# Designing a minibinder against ribosome-binding factor A

The target is ribosome-binding factor A from an unclassified Helicobacter.

Target sequence: MNIKILKTQSILQEALQEALYMLDDTRLNTLNITRVKCSNGKEFAKVYLDPAPIQKEKKEAILKMLKKANNTIRQYLQTSLSWYKTPQLSYEFDNSLENINKLESIFKQIKQKQENKGENRNKK

Starting binder: SNPAIQRMIRNYRQLARRLRRVARRFGLGREGERFARFVAEQVAVLRRVDEEVEDEEEIERALRRVRRRVRRAAKALWRLIQRAARARQ

Predicted complex (target, then binder):
Amino acid sequence: MNIKILKTQSILQEALQEALYMLDDTRLNTLNITRVKCSNGKEFAKVYLDPAPIQKEKKEAILKMLKKANNTIRQYLQTSLSWYKTPQLSYEFDNSLENINKLESIFKQIKQKQENKGENRNKK
Amino acid sequence: SNPAIQRMIRNYRQLARRLRRVARRFGLGREGERFARFVAEQVAVLRRVDEEVEDEEEIERALRRVRRRVRRAAKALWRLIQRAARARQ
Repeated sequence: MNIKILKTQSILQEALQEALYMLDDTRLNTLNITRVKCSNGKEFAKVYLDPAPIQKEKKEAILKMLKKANNTIRQYLQTSLSWYKTPQLSYEFDNSLENINKLESIFKQIKQKQENKGENRNKK
Repeated sequence: SNPAIQRMIRNYRQLARRLRRVARRFGLGREGERFARFVAEQVAVLRRVDEEVEDEEEIERALRRVRRRVRRAAKALWRLIQRAARARQ
């Protein structure tokens, strides 16, 4: 595990979130970044977005709009971070959070079923 | 406490720290400090909403207002920073 890359990813996540907040488009300026993966040379970074508040059919349009706004976002990084170069950015929705939320919902349903039946002796 | 409010507070404090630092780098120290004080005022509003307001519609209206104010102020400072940065290029 490289401490430099972890710090770089944390800095990028903060600055990218700031850049998103400053966009005029309300479909973009309300997005939340969950994590950033950056290549070792800072040449490429993948930006993961929280899918939970976003309707499935709107996700592709949002990714296209982010691509169109990419120059504005990179300009913010370049000026605010004072790095020699800023990474090329790609965006996708973070399915790992959705999977965790689905699992927690399932456990909540199991708990409610057990509480409604009292001492439930379900077959295994 | 409301997780959305706490997230906004963290993000706005982070934004204020960064833009103040960048503004100072480009000779806009006073403007950066003014922005940071404005953000601190908006954070105080968020804390009061989190502590005192129970009605969800009232909370959402307050968050939307704060979000709009901070974004407008940040963009105003950012435009000054961009002008200063281009002048040095």

Every structure and binding outcome here comes from computation, not from experiment.

## The periphery and helix 1

The first variant is E56L, in binder helix 3, where the glutamate has no stable contact with the target. It is predicted to bind far worse than its parent, the best design so far. No reliable complex forms in the model, and the contacts do not explain why.

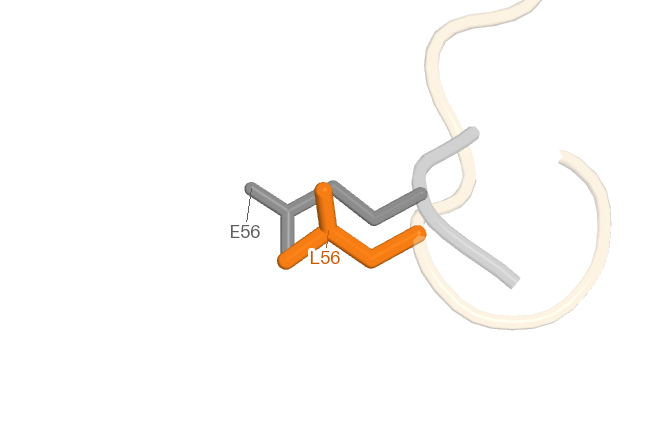
Binder mutation E56L, with no target residue near enough to draw; close-ups show the old side chain in gray, the new in orange and target residues in blue. Each close-up shows one of several predicted models, with close polar atoms joined by dashes; the discussion ignores those that don't recur across predictions.

F26A shortens a helix 1 side chain that rests against target T79. Predicted binding is much worse, with no well-defined pose. Alanine cannot fill the space of a phenyl ring, which may have supported both this contact and the binder's own fold.

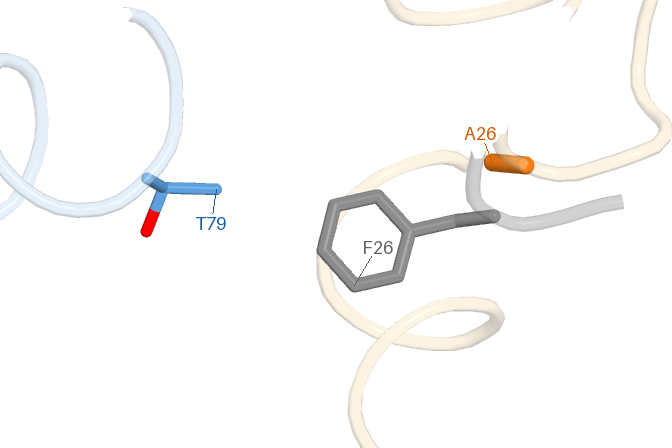
Binder F26A beside target T79.

N11I+R25L changes two polar residues in helix 1. Binder N11 packs against and hydrogen-bonds to target Y21, while binder R25 hydrogen-bonds to target S82 and the backbone of T79 and S80. This variant is also predicted to bind far worse, and its placement is uncertain. Neither new side chain can form hydrogen bonds, a plausible cause, but their separate effects are unknown.

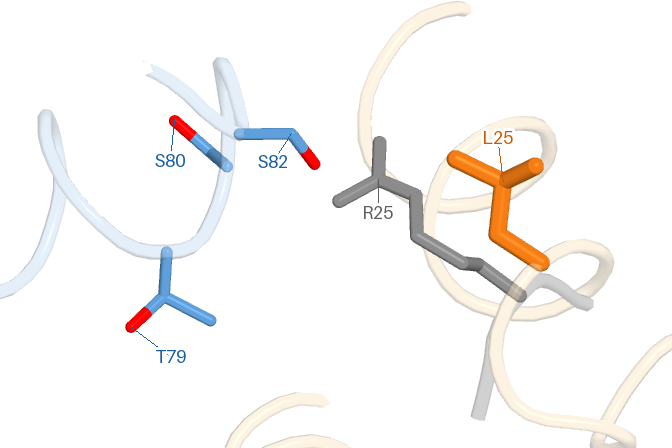
Binder R25L with target T79, S80 and S82.

## Helix 1 opposite target E18 and Y76

L19F enlarges a binder leucine that lies against target Y76. The variant is predicted to bind worse. The ring reaches target M22 as well as Y76, but binder R25 loses its bond to the target S80 backbone and binder F26 leaves target T79. The extra bulk probably nudges the end of the helix out of place.

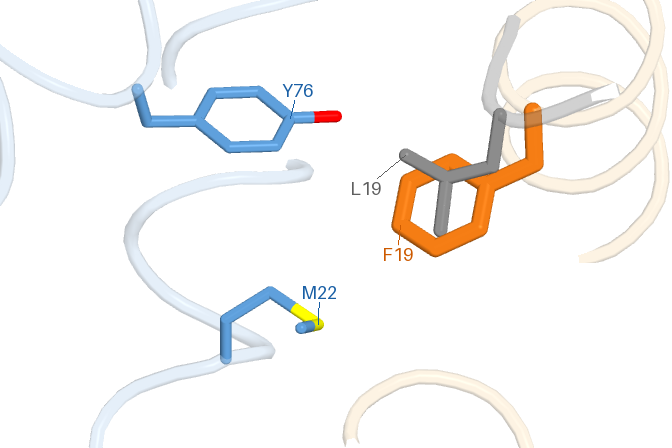
Binder L19F with target M22 and Y76.

R18Y replaces a binder arginine that forms salt bridges with target E14 and E18 and packs against target E18 and Y76. Predicted binding is far worse, and the model finds no dependable pose. Tyrosine offers packing surface, but likely fails to replace the positive charge between these carboxylates.

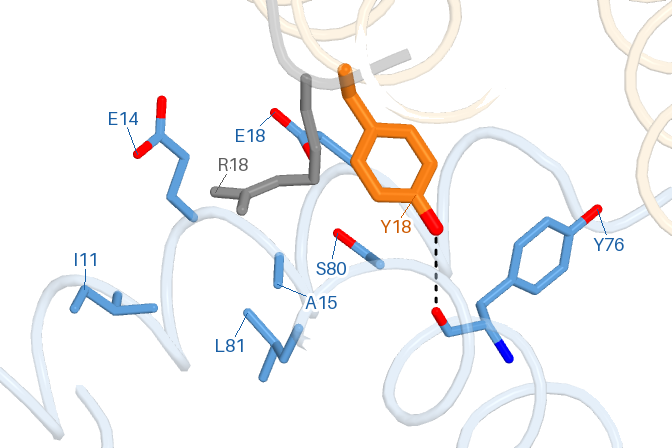
Binder R18Y amid target residues including E14, E18 and Y76.

R18Q+R25K alters the same salt-bridging arginine along with the one that hydrogen-bonds to target T79, S80 and S82. The pair is predicted to bind much worse, again without a settled pose. Glutamine is neutral, and lysine has fewer hydrogen-bond donors than arginine; either change could be responsible.

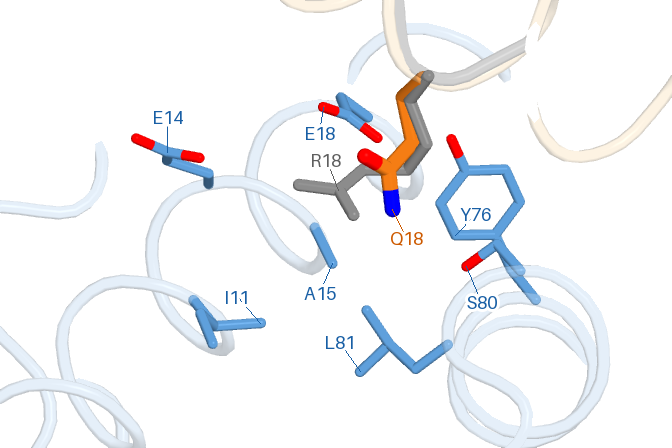
Binder R18Q, overlaid on the parent's pose, near target E14, E18 and Y76.

## Helix 3 beside target T79

I81F puts an aromatic ring where the binder's isoleucine only grazes target T79. The prediction is for far worse binding, with no trustworthy complex. So light a contact explains little, though the ring might crowd neighboring side chains.

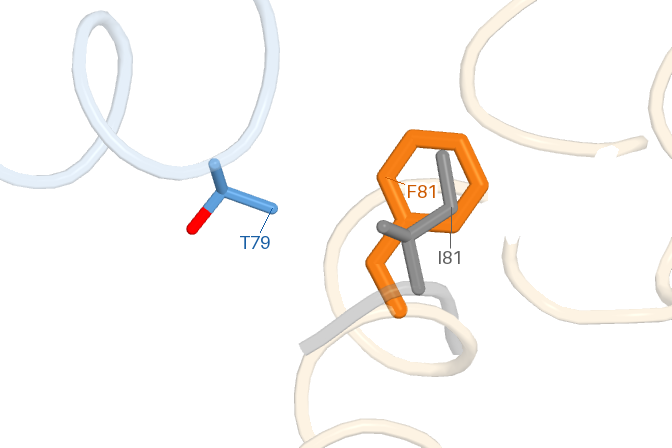
Binder I81F, overlaid on the parent's pose, beside target T79.

W78M replaces a binder tryptophan nestled against target M22, Y76 and T79. It too is predicted to bind far worse and has no clear pose. Methionine is hydrophobic but narrow and flexible, so this patch appears to need the broad indole ring. The starting design remains the parent.

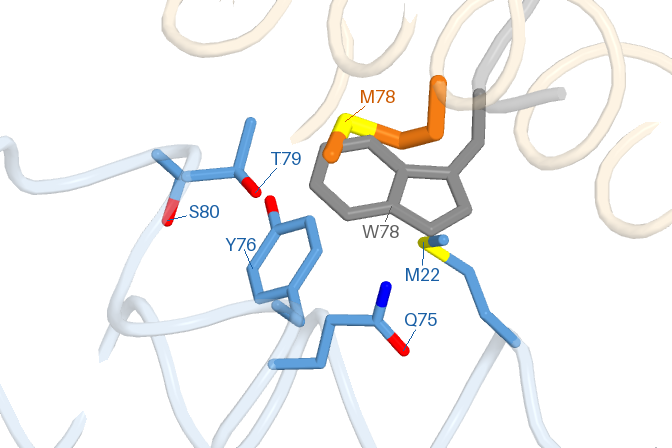
Binder W78M with target M22, Q75, Y76, T79 and S80.

## Around target E14, Y21 and N32

Q14A trims a helix 1 glutamine that packs against target E14 and hydrogen-bonds to its backbone and to target E18. This variant is predicted to bind better and becomes the parent. The alanine still touches target E14, and binder A74 and K75 now meet target M22, although binder R25 loses its bond to the target S80 backbone. A small, helix-favoring residue may let the binder settle more closely, outweighing the lost hydrogen bonds.

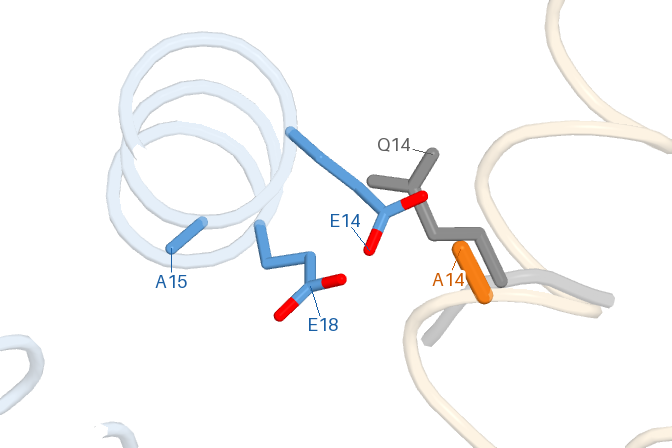
Binder Q14A with target E14, A15 and E18.

R67H, in helix 3, changes an arginine that just brushes target T30. Predicted binding is better again, and the mutation is kept. The histidine packs against target Y21 and hydrogen-bonds to the target N29 backbone. Binder R71 gives up packing on target M22 but bonds to the backbone of target Y21 and L23, while binder R17 gains a salt bridge with target E14. A compact polar ring seems to fit here better than a long, mobile chain.

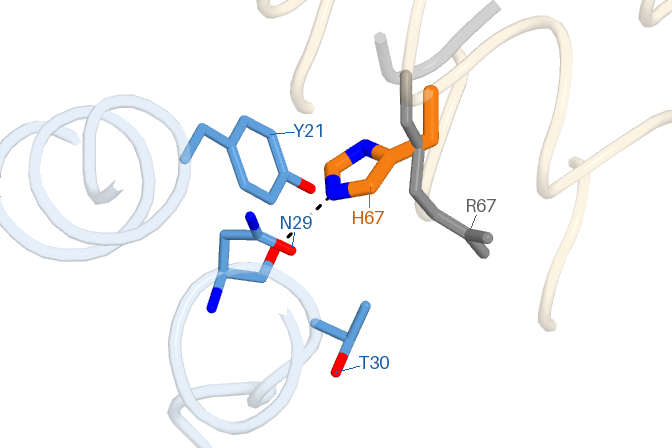
Binder R67H with target Y21, N29 and T30.

R7D reverses the charge of a helix 1 residue that lies against target N32. The variant is predicted to bind far worse, with no reliable placement. Aspartate is probably too short to keep the contact, and its charge may be unwelcome near the target's acidic residues.

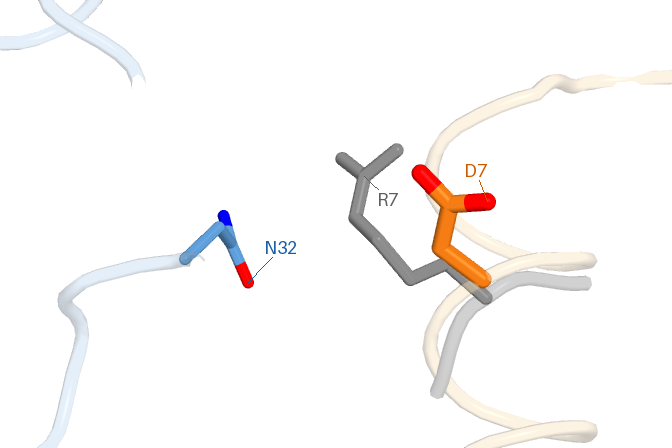
Binder R7D beside target N32.

## The margins of the interface

R34D+A85K changes positions in binder helices 2 and 3, neither of which has a lasting target contact. The pair is predicted to bind better, and both mutations pass into the new parent. Binder K85 now hydrogen-bonds to target T79, while binder D34 stays out of contact. The lysine's reach is a plausible explanation, but neither mutation is tried alone, so neither can take the credit.

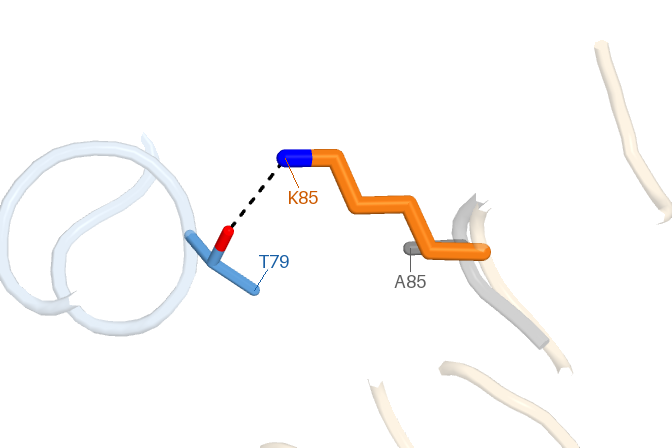
Binder A85K beside target T79.

D55E lengthens an acidic side chain in a binder loop with no persistent target contact. Despite the conservative chemistry, predicted binding is far worse. The glutamate also stays clear of the target; elsewhere, binder H67 gains a hydrogen bond to target N29 and binder A74 loses target M22. These small shifts do not account for so large a drop.

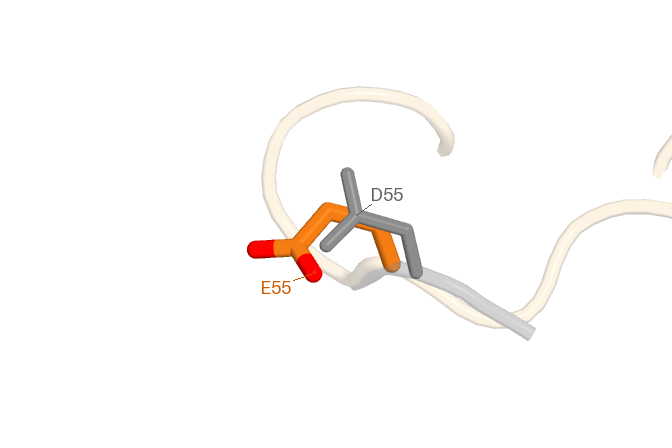
Binder D55E, with no target residue near enough to draw.

## Helix 1 along target E18 and Y21

L15M+V22T changes binder residues that pack against target E18 and S80, respectively. The variant is predicted to bind about as well as the parent and is not kept. Binder M15 contacts target E18 and Y21, with a backbone hydrogen bond to E18, while binder T22 only skims target T79 and S80. Binder R18 trades target Y76 for A15, binder F26 regains target T79, and binder R71 loses its salt bridge with target D24. Gains and losses appear to cancel.

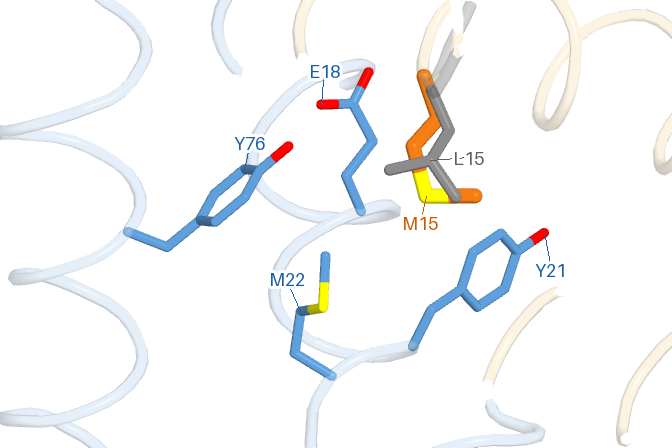
Binder L15M, from the double variant, with target E18, Y21, M22 and Y76.

L15M alone replaces the leucine against target E18 and leaves binder V22 in place. Predicted binding is essentially unchanged, so the parent stays. The methionine makes the same new contacts, and binder R18 again loses target Y76, which may offset them. Comparing the two variants suggests that V22T has little net effect, at least alongside L15M.

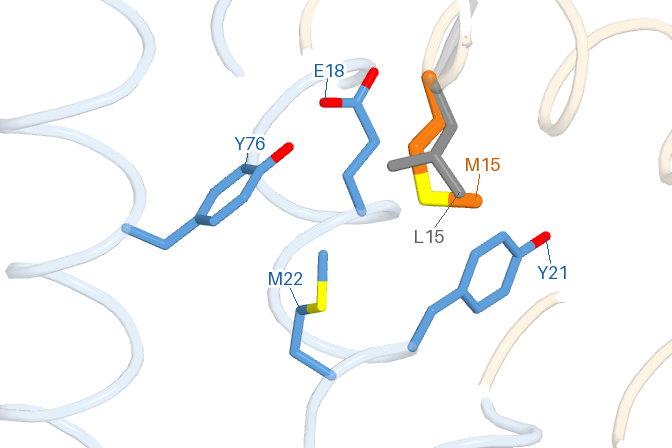
Binder L15M with target E18, Y21, M22 and Y76, the parent overlaid on the new pose.

N11R lengthens the binder residue that packs against and hydrogen-bonds to target Y21. This variant is predicted to bind worse. The arginine instead packs against target Q17 and hydrogen-bonds to target Q17 and N32. Binder L15, H67 and V70 gain contacts with target Y21, but binder R7 loses target N32 and H67 loses its bond to the target N29 backbone. With the earlier N11I+R25L, this is consistent with a preference for a short polar residue here.

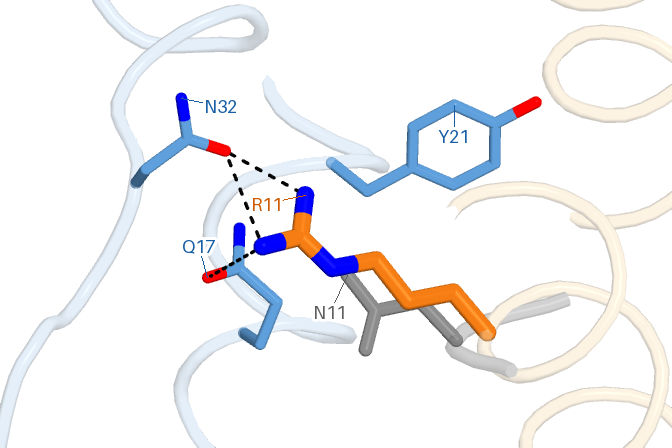
Binder N11R with target Q17, Y21 and N32.

R18E reverses the charge of the binder arginine that bridges target E14 and E18 and, in this parent, also lies against target Y76 and S80. It is predicted to bind far worse, with no convincing pose. The new carboxylate likely repels the target's glutamates. Tyrosine, glutamine and glutamate at this position all lack the positive charge, and every variant carrying one fares poorly.

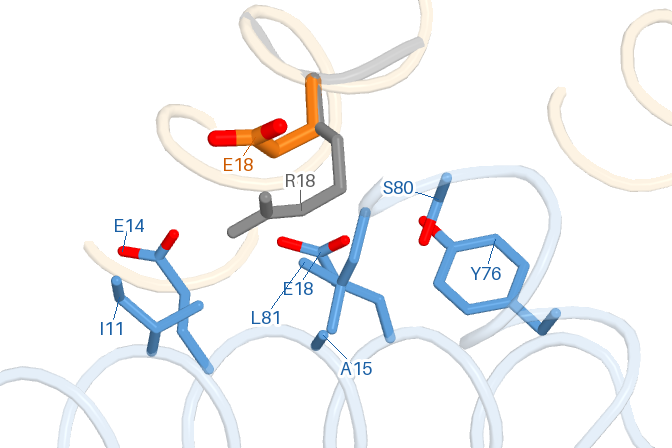
Binder R18E, overlaid on the parent's pose, near target E14, E18 and Y76.

## The interface as a whole

The best design carries Q14A+R34D+R67H+A85K. It is predicted to bind far better than the starting binder, and its interface is modelled with confidence.

Final binder: SNPAIQRMIRNYRALARRLRRVARRFGLGREGEDFARFVAEQVAVLRRVDEEVEDEEEIERALRRVHRRVRRAAKALWRLIQRAKRARQ

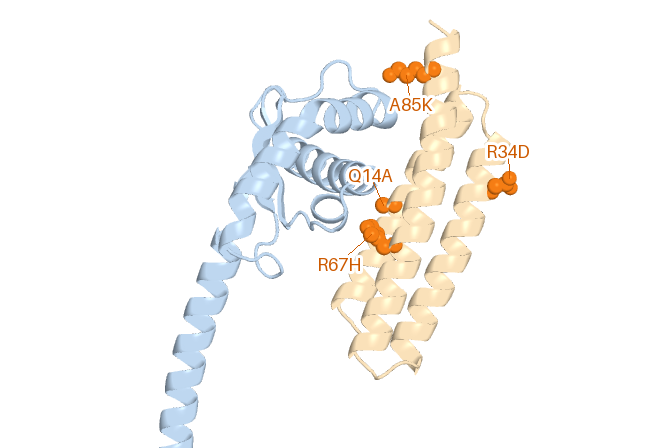
The final complex, with the target pale blue, the binder pale orange and the side chains that differ from the start as orange spheres.

The predictions favor a binder with two main anchors: a positive R18 facing target E14 and E18, and a broad aromatic W78 over target M22, Y76 and T79. Around them, they favor moderate packing, with a small alanine at binder position 14, leucine or methionine at 15, and leucine over phenylalanine at 19. Binder F26 is worth retaining, even though its target contact comes and goes.

Toward the edges, the modelled interface is more polar. Binder N11 and H67 engage target Y21, binder R7 reaches target N32, and binder R71 and K75 pair with target D24. Binder R25 and K85 hydrogen-bond around target T79, though both are tested only in paired mutations.

The predictions argue against acidic residues at binder positions 7 and 18, smaller side chains at 26 and 78, and extra bulk at 11, 19 and 81. They also favor leaving binder D55 and E56 alone, although neither has a stable contact with the target.